# A nanobody against a DUF1905 domain protein

A tryptophan in a target loop is the landmark of this site, which also offers several phenylalanines and polar strands flanked by basic side chains. The target is a DUF1905 domain-containing protein from an Acidimicrobiia bacterium.

Target: MTDRDGGAGYSFSGRLFQTETEAAWVFVGLPAEAADEIAEATTPGRGFGSIRVTARIGSTEWQTSLFPSREFGTYLLPIKRAVRERERIDTGESADVWICLIEQ

Starting nanobody: QVQLVESGGGLVQAGGSLRLSCAASGSSSSLTGAGWYRQAPGKQREVVATSILAGPPEYADSVKGRFTISRDNDKNTVDLQMNNLKPEDTADYYCRAELGEDGDYDYDYWGQGTQVTVSS

Computed backbone of the complex, before any changes:
Amino acid sequence: MTDRDGGAGYSFSGRLFQTETEAAWVFVGLPAEAADEIAEATTPGRGFGSIRVTARIGSTEWQTSLFPSREFGTYLLPIKRAVRERERIDTGESADVWICLIEQ
Amino acid sequence: QVQLVESGGGLVQAGGSLRLSCAASGSSSSLTGAGWYRQAPGKQREVVATSILAGPPEYADSVKGRFTISRDNDKNTVDLQMNNLKPEDTADYYCRAELGEDGDYDYDYWGQGTQVTVSS
């Protein structure tokens, strides 16, 4: 399967990391191609530029947002502590992530 | 449901300081983006400062070095510390916020405003 499912779903692998300014938050960055496609598929000007998604890692799904980051040149997806605990993943490890746009 | 309530405005002499506060209530969602905007009489509303998850704060050139935005995700508040105030900072100040993740998702909310008047 390509990194783009039918509809708005995307699968990728990414390394979990923290930023200095959001030490309580853990993120994974989208690959550039997925970020570009998502940016083109969404309505500009909503809120602060965040994009609503359903995300899945392993057996756990949750709703969250993609946050644009100039520093990293892509969208960042936050991975909640509850998800990390349930799926037994941590900062520095890689995860297989699926995301799907939800109605903006 | 969700309400943004600004406080901390008032009258201050030039050179003085004020701290504006904005509290989001009515949602269990986290504050993932927030900003302060202002509108002076006869002018268009302009961005003053913004704070978004995982990014550095950004400021209008006219306030950089004098104003500091801070976000407290535990309290769902966003504050604007305004130092070395000038008469041209006189305006209605509005909080704008985005709440996301758990629960009710994805609203772009505005507060009703708080007036700041800087006298010479």

Every structure here is computed, and every outcome comes from scoring a predicted interface rather than from measurement. Numbering is sequential along each chain, and residues are the binder's unless marked as the target's. Each step is compared with the working design, the best so far.

## I52→G/E98→G/D106→G

What do three glycines across CDR2 and CDR3 do? The design ranks far worse, with no reliable pose. Originally, I52 rests against target F48, F67 and P68, while E98 touches target F48 and hydrogen-bonds to target S50. Glycine offers neither packing surface nor a polar tip. D106 only grazes target R52.

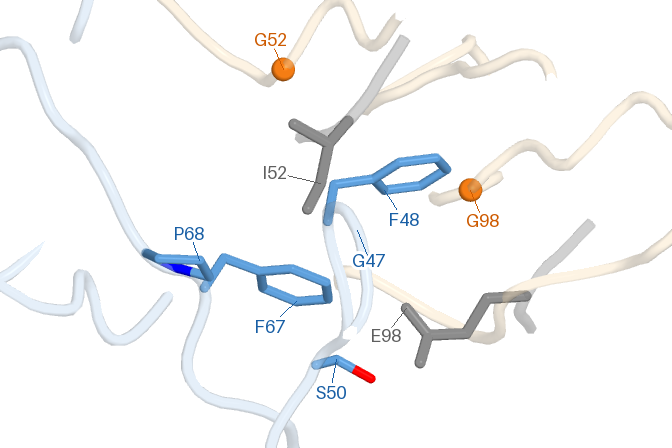
I52→G/E98→G near target F48, S50 and F67, with old side chains gray, new ones orange and target residues blue. Each close-up shows one of several predicted models, with close polar atoms joined by dashes; the text follows the consensus of the predictions, so the two can differ.

## T32→N/E98→M/Y105→F

How do subtler exchanges in CDR1 and CDR3 fare? Predicted affinity is far lower, and the placement is uncertain. T32 had contacted target F67, and Y105 target R52, T64 and I102. Methionine cannot reproduce E98's hydrogen bond, but the blame cannot be apportioned.

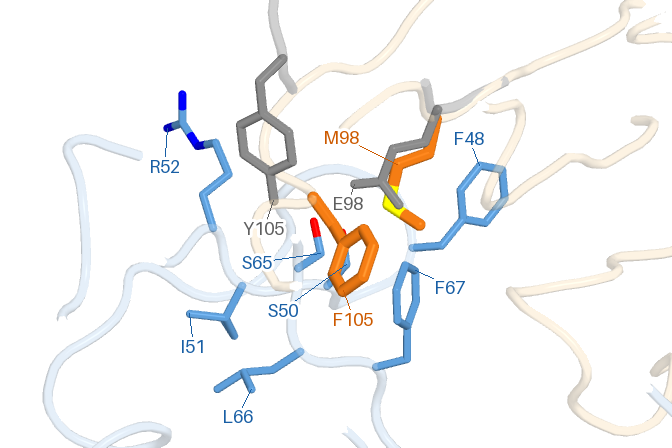
Y105→F/E98→M, overlaid on the earlier pose, near target F48, S50 and R52.

## L53→E/Y105→R

What about a new charge in each of CDR2 and CDR3? The pair is predicted to be severely damaging, leaving no dependable pose. L53 nestles among target E22, W25, F27, F67 and P78, a largely hydrophobic setting that probably disfavors glutamate. Arginine at 105 could also repel target R52.

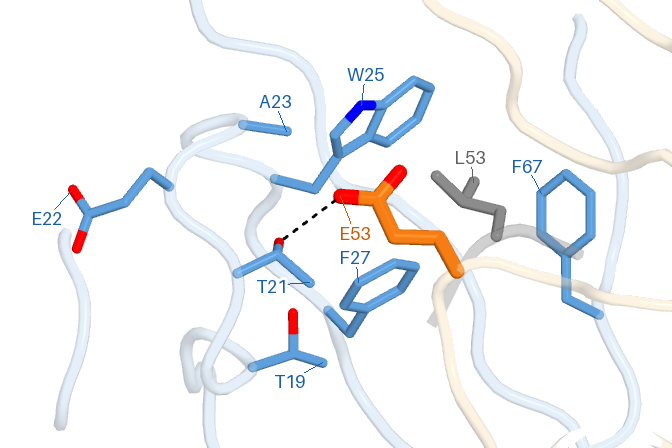
L53→E near target E22, W25, F27 and F67.

## A34→G/I52→G/G103→D

Can CDR1 and CDR2 take glycines while CDR3 trades one away? This variant is far inferior by the score and cannot be placed confidently. A34 only brushes target F48 and G103 has no stable partner, so the loss of I52's hydrophobic packing is the leading suspect.

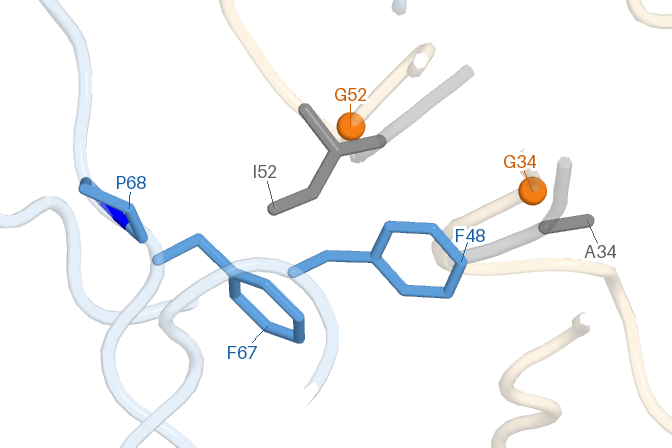
I52→G/A34→G near target F48, F67 and P68.

## E58→D/D106→N

Do two conservative substitutions register? They are predicted to be tolerated, with little net change, and are not kept. In CDR2, the shorter D58 preserves the salt bridge to target R70. N106 gains hydrogen bonds with target S50, S65 and R52, while I52 loses target P68. More hydrogen bonds need not mean a better rank.

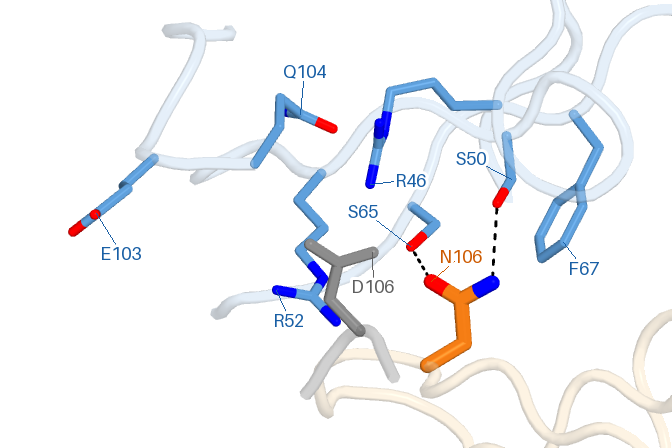
D106→N near target S50, R52 and S65.

## L53→F/A54→E/Y105→N

What if CDR2 grows while a CDR3 residue shrinks? The predicted effect is strongly negative, and no trustworthy pose emerges. Phenylalanine may crowd the space L53 fills, and glutamate puts charge where A54 meets target F27. Asparagine also gives up Y105's broad ring.

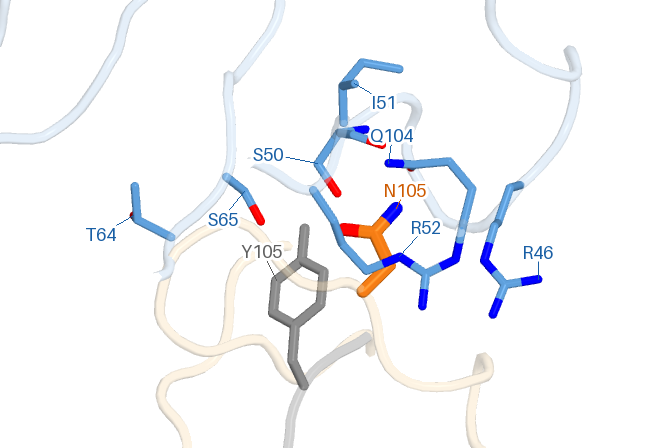
Y105→N, overlaid on the earlier pose, near target R52, T64 and S65.

## G33→K/R96→K/E98→G

How do two lysines and a glycine compare? The design ranks about the same and is set aside. K96 contacts target F48 as arginine did. G98 surrenders most of its contact, but K33 in CDR1 now leans on target F48 and bonds to target S50, apparently substituting for E98 in a shifted pose.

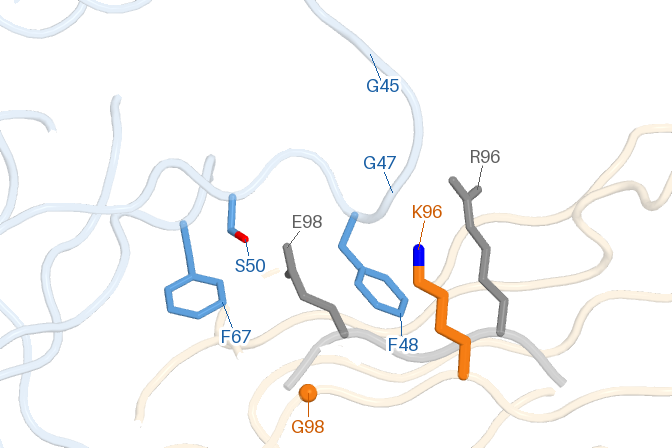
R96→K/E98→G near target F48, S50 and F67.

## G100→E/G103→T

What happens when two CDR3 glycines acquire side chains? The variant ranks better and becomes the working design. Neither glycine had a steady partner. E100 now packs against target T64 and K80, hydrogen-bonding to the first and taking over D102's salt bridge to the second. T103 merely skims target K80, so glutamate is the likelier contributor. Elsewhere, T32 reaches target W25, and D106 bonds with target R52 and S65.

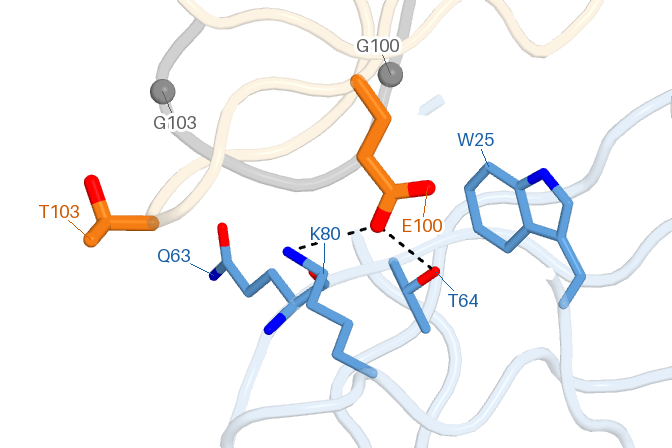
G100→E/G103→T near target T64 and K80.

## I52→G/E100→W/D106→F

What comes of a CDR2 glycine with two CDR3 aromatics? Predicted affinity is much lower. W100 lies against target W25 and K80, and F106 against target T64, S65 and F67, but both forfeit their predecessors' polar bonds. G52 loses steady contact, A54 leaves target E22 and F27, and S30 leaves target W25. The new packing apparently cannot compensate.

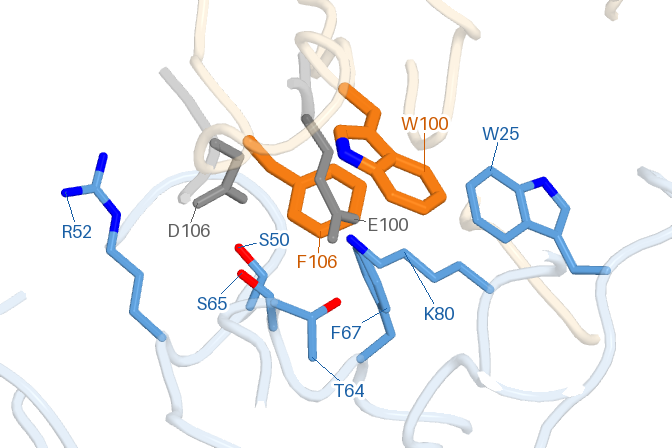
D106→F/E100→W near target W25, S65, F67 and K80.

## E98→Q/D104→A/D106→V

What follows from neutralizing three CDR3 acids? The result is superior by the score, and all three substitutions carry forward. Q98 keeps target F48 and S50 and adds a hydrogen bond to target S65, as does E100. Previously peripheral, residue 104 now pairs backbone to backbone with target Q63. V106 swaps hydrogen bonds for packing on target R52, Q63 and T64. Valine favors extended backbones, which may suit these target strands.

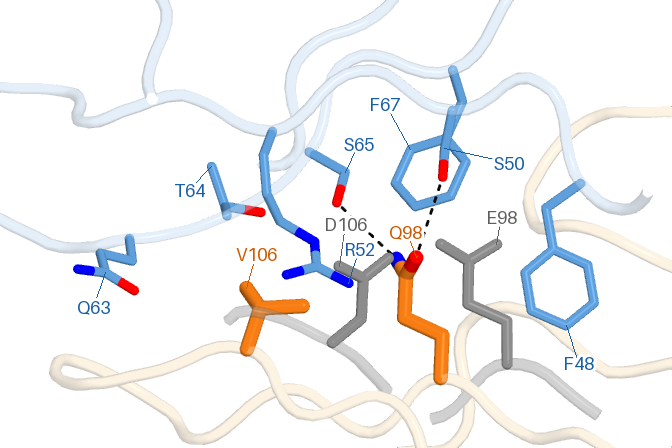
E98→Q/D106→V near target S50, R52, T64 and S65.

## T32→S/G35→P/Y105→M

How does a proline fare alongside serine and methionine? The design ranks far worse and lacks a convincing pose. Serine removes a methyl group from T32, which contacts target W25 and F67, and methionine replaces the ring now against target Q63. G35 scarcely meets target F48, but proline could distort the backbone there.

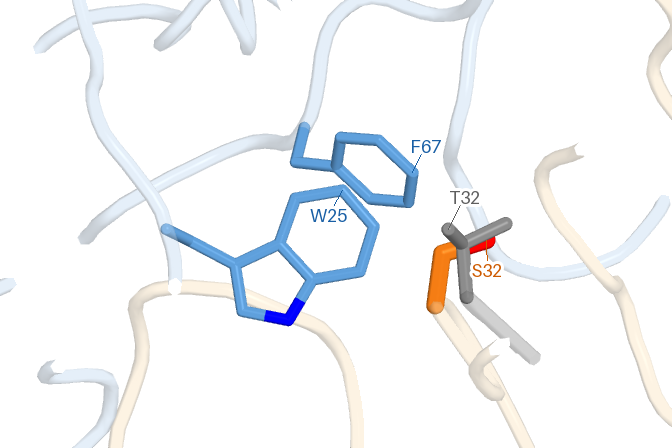
T32→S near target W25 and F67.

## A34→G/Y107→D

Does a smaller CDR1 residue with a new CDR3 acid matter? The predicted effect is about neutral, and the working design stands. G34, like alanine, only grazes target F48. D107 turns a glancing contact with target R52 into a salt bridge, and Y105 gains packing. Possibly offsetting this, I52 loses target P68, and the Q98 bond to target S65 and A104 bond to target Q63 disappear.

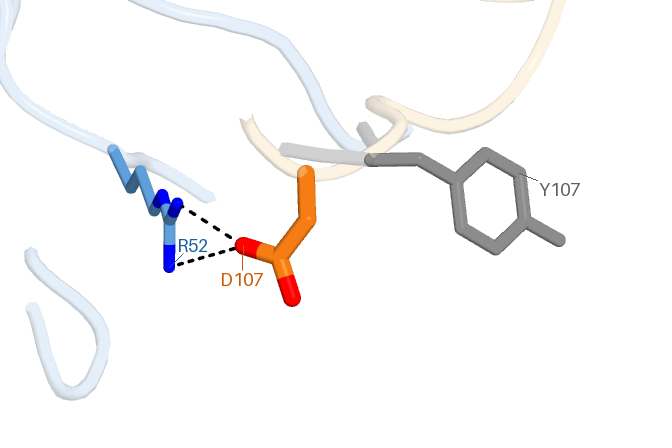
Y107→D beside target R52.

## P56→S/A104→G/V106→E

What do serine, glycine and glutamate bring here? Predicted affinity is lower. Residue 56 in CDR2 stays clear of the target. G104 loses the backbone pairing with target Q63, perhaps through added flexibility. E106 trades valine's packing for a hydrogen bond to target S65, which Q98 and E100 both relinquish.

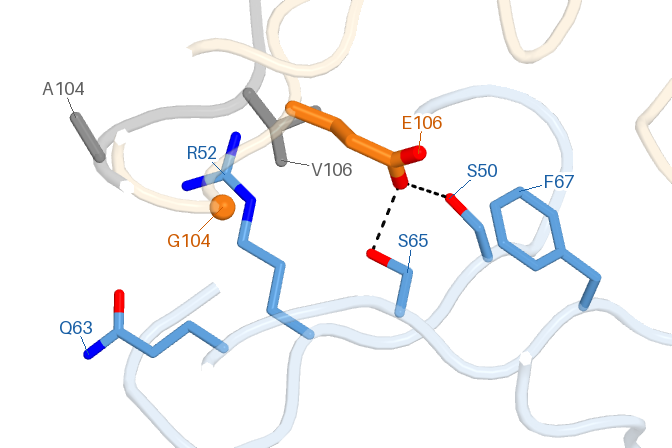
V106→E/A104→G, with the old binder overlaid on the new pose, near target R52, Q63 and S65.

## T32→S/Y105→Q/V106→Y

Suppose the tyrosine moves one place along CDR3 while residue 32 shrinks? The variant is inferior by the score. S32 keeps target F67 but loses W25, and Q105 hardly engages. Y106 bonds to the backbone of target G47 instead of packing as valine did. E100's salt bridge switches from target K80 to R52 and A104's backbone bond goes, suggesting a displaced loop.

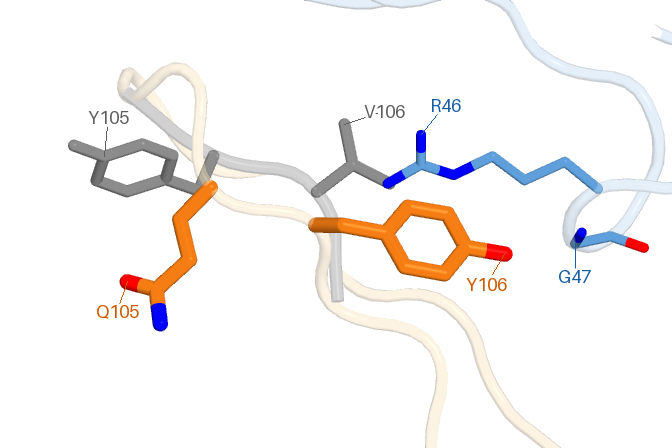
V106→Y/Y105→Q, with the old binder overlaid on the new pose, near target R46 and G47.

## Q98→L/E100→F/A104→T

How does a more hydrophobic CDR3 do? These substitutions are predicted to be highly damaging, with no credible pose. Leucine and phenylalanine cannot supply the side-chain bonds that Q98 and E100 make with target S50, T64, S65 and K80. Threonine also adds bulk where A104 pairs with target Q63.

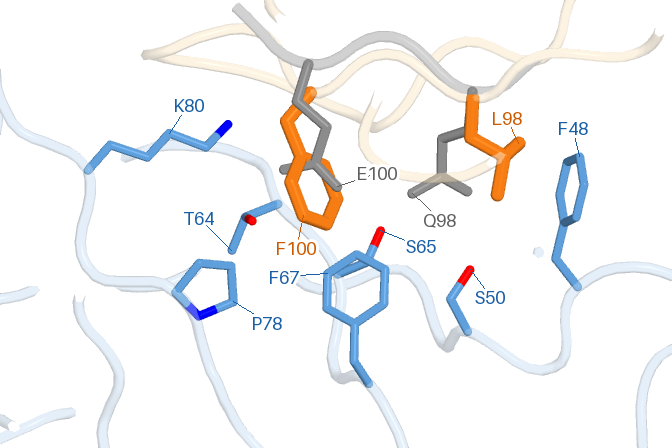
E100→F/Q98→L, overlaid on the earlier pose, near target S50, S65 and K80.

## S30→D/A34→G/Y105→K

What about an acid and a glycine in CDR1, with a CDR3 lysine? The predicted effect is positive, making this the working design. D30 contacts target W25 as serine did, and G34 still skims target F48. K105 has less contact with target Q63 than tyrosine had, and A104 and V106 also loosen from that residue. The contacts do not explain the gain.

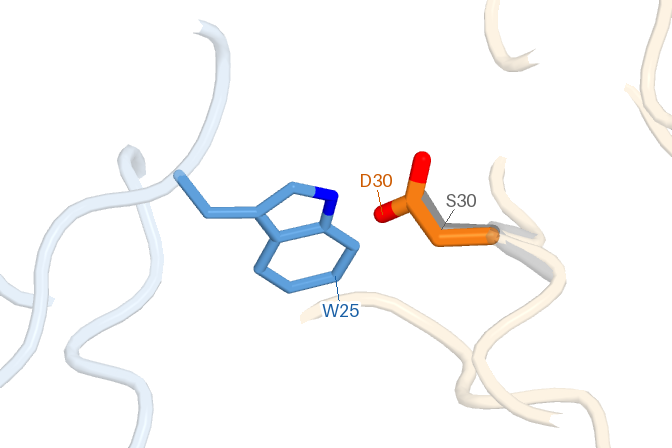
S30→D beside target W25.

## G34→P/D102→N/A104→L

Do substitutions at lightly engaged positions count? The design ranks far worse, its pose unresolved. G34 only brushes target F48, D102 target K80 and A82, and A104 target Q63. Backbone strain from proline or crowding by leucine is plausible, though unproven.

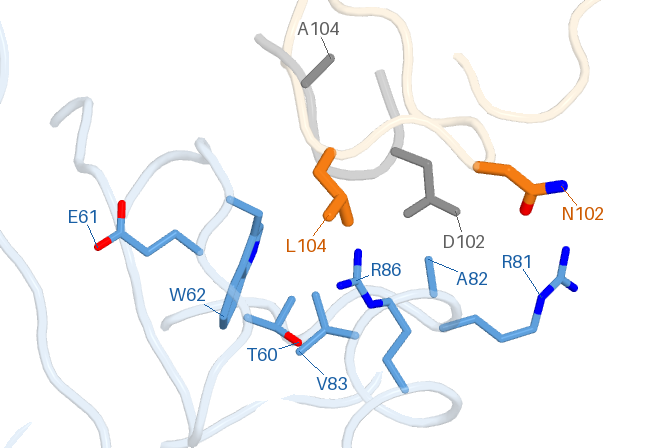
A104→L/D102→N near target W62, A82 and V83.

## S28→G/Y107→D

How does D107 behave with a different CDR1 glycine? The pair is predicted to be damaging. Residue 28 has no steady contact before or after. This time D107 forms no salt bridge with target R52, so that interaction seems to depend on context. V106 regains target Q63, and the contacts leave the decline largely unexplained.

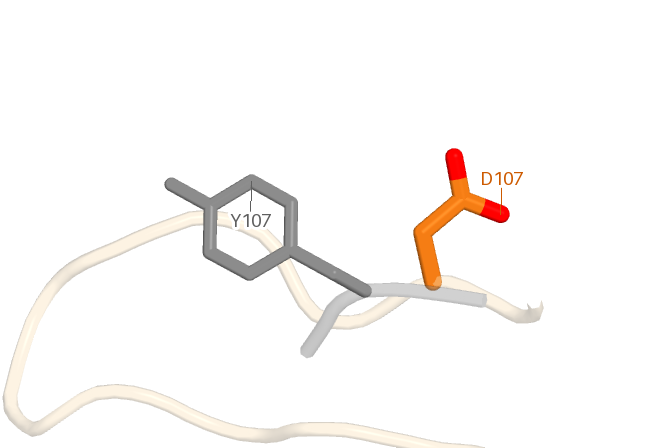
Y107→D, with no target residue close enough to draw.

## T32→M/G34→L/T50→Y

What do three larger side chains in CDR1 and CDR2 do? Predicted affinity is far lower, and the binder cannot be reliably positioned. T32 already meets target W25 and F67, while T50 rests on target F48 with G34 close by. Extra bulk probably crowds these aromatic rings.

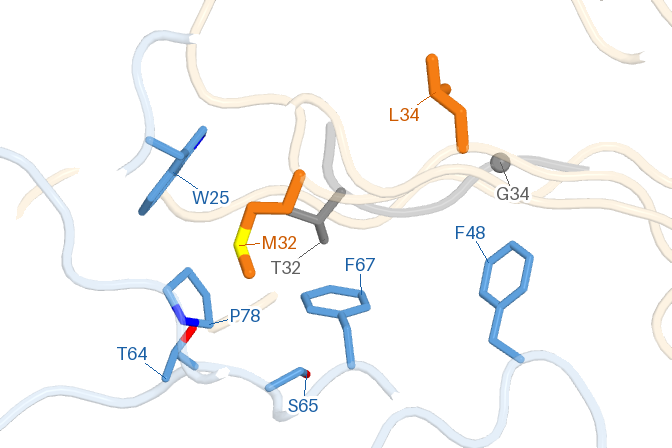
T32→M/G34→L near target W25, F48 and F67.

## The resulting design

The best design carries S30→D/A34→G/E98→Q/G100→E/G103→T/D104→A/Y105→K/D106→V. It ranks far better than the start, and its predicted interface is moderately confident.

Final nanobody: QVQLVESGGGLVQAGGSLRLSCAASGSSSDLTGGGWYRQAPGKQREVVATSILAGPPEYADSVKGRFTISRDNDKNTVDLQMNNLKPEDTADYYCRAQLEEDTAKVYDYWGQGTQVTVSS

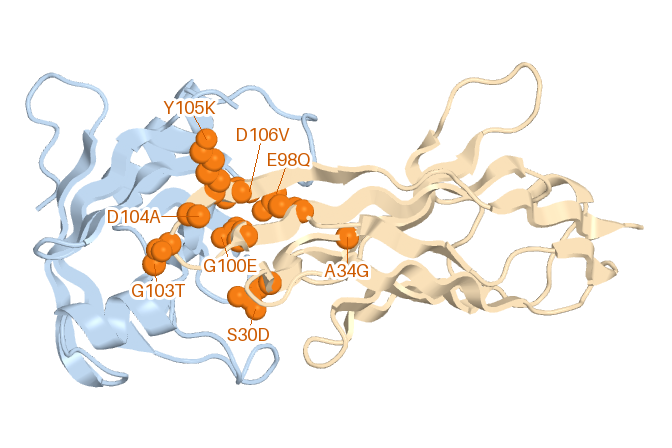
The final complex, target pale blue and binder pale orange, with side chains that differ from the start as orange spheres.

## What this target wants

Because substitutions always come in groups, preferences at single positions remain inferences.

The predictions favor compact side chains against target W25, F27, F48 and F67: aliphatic I52 and L53, with small T32, T50 and A54. R96 also covers target F48, and framework R71 pairs with target E22.

Along the target's strands, they favor a hydrogen-bonding residue at 98 for target S50 and S65, glutamate at 100 for target T64 and K80, alanine at 104, and valine at 106 against target R52 and T64. D108 supplies a salt bridge to target R52. Position 105 accepts lysine and does not need a ring.

They disfavor combinations with glycine at 52, charge or an aromatic ring at 53, aromatics at 100 or 106, larger residues at 34 or 104, and proline at 34 or 35.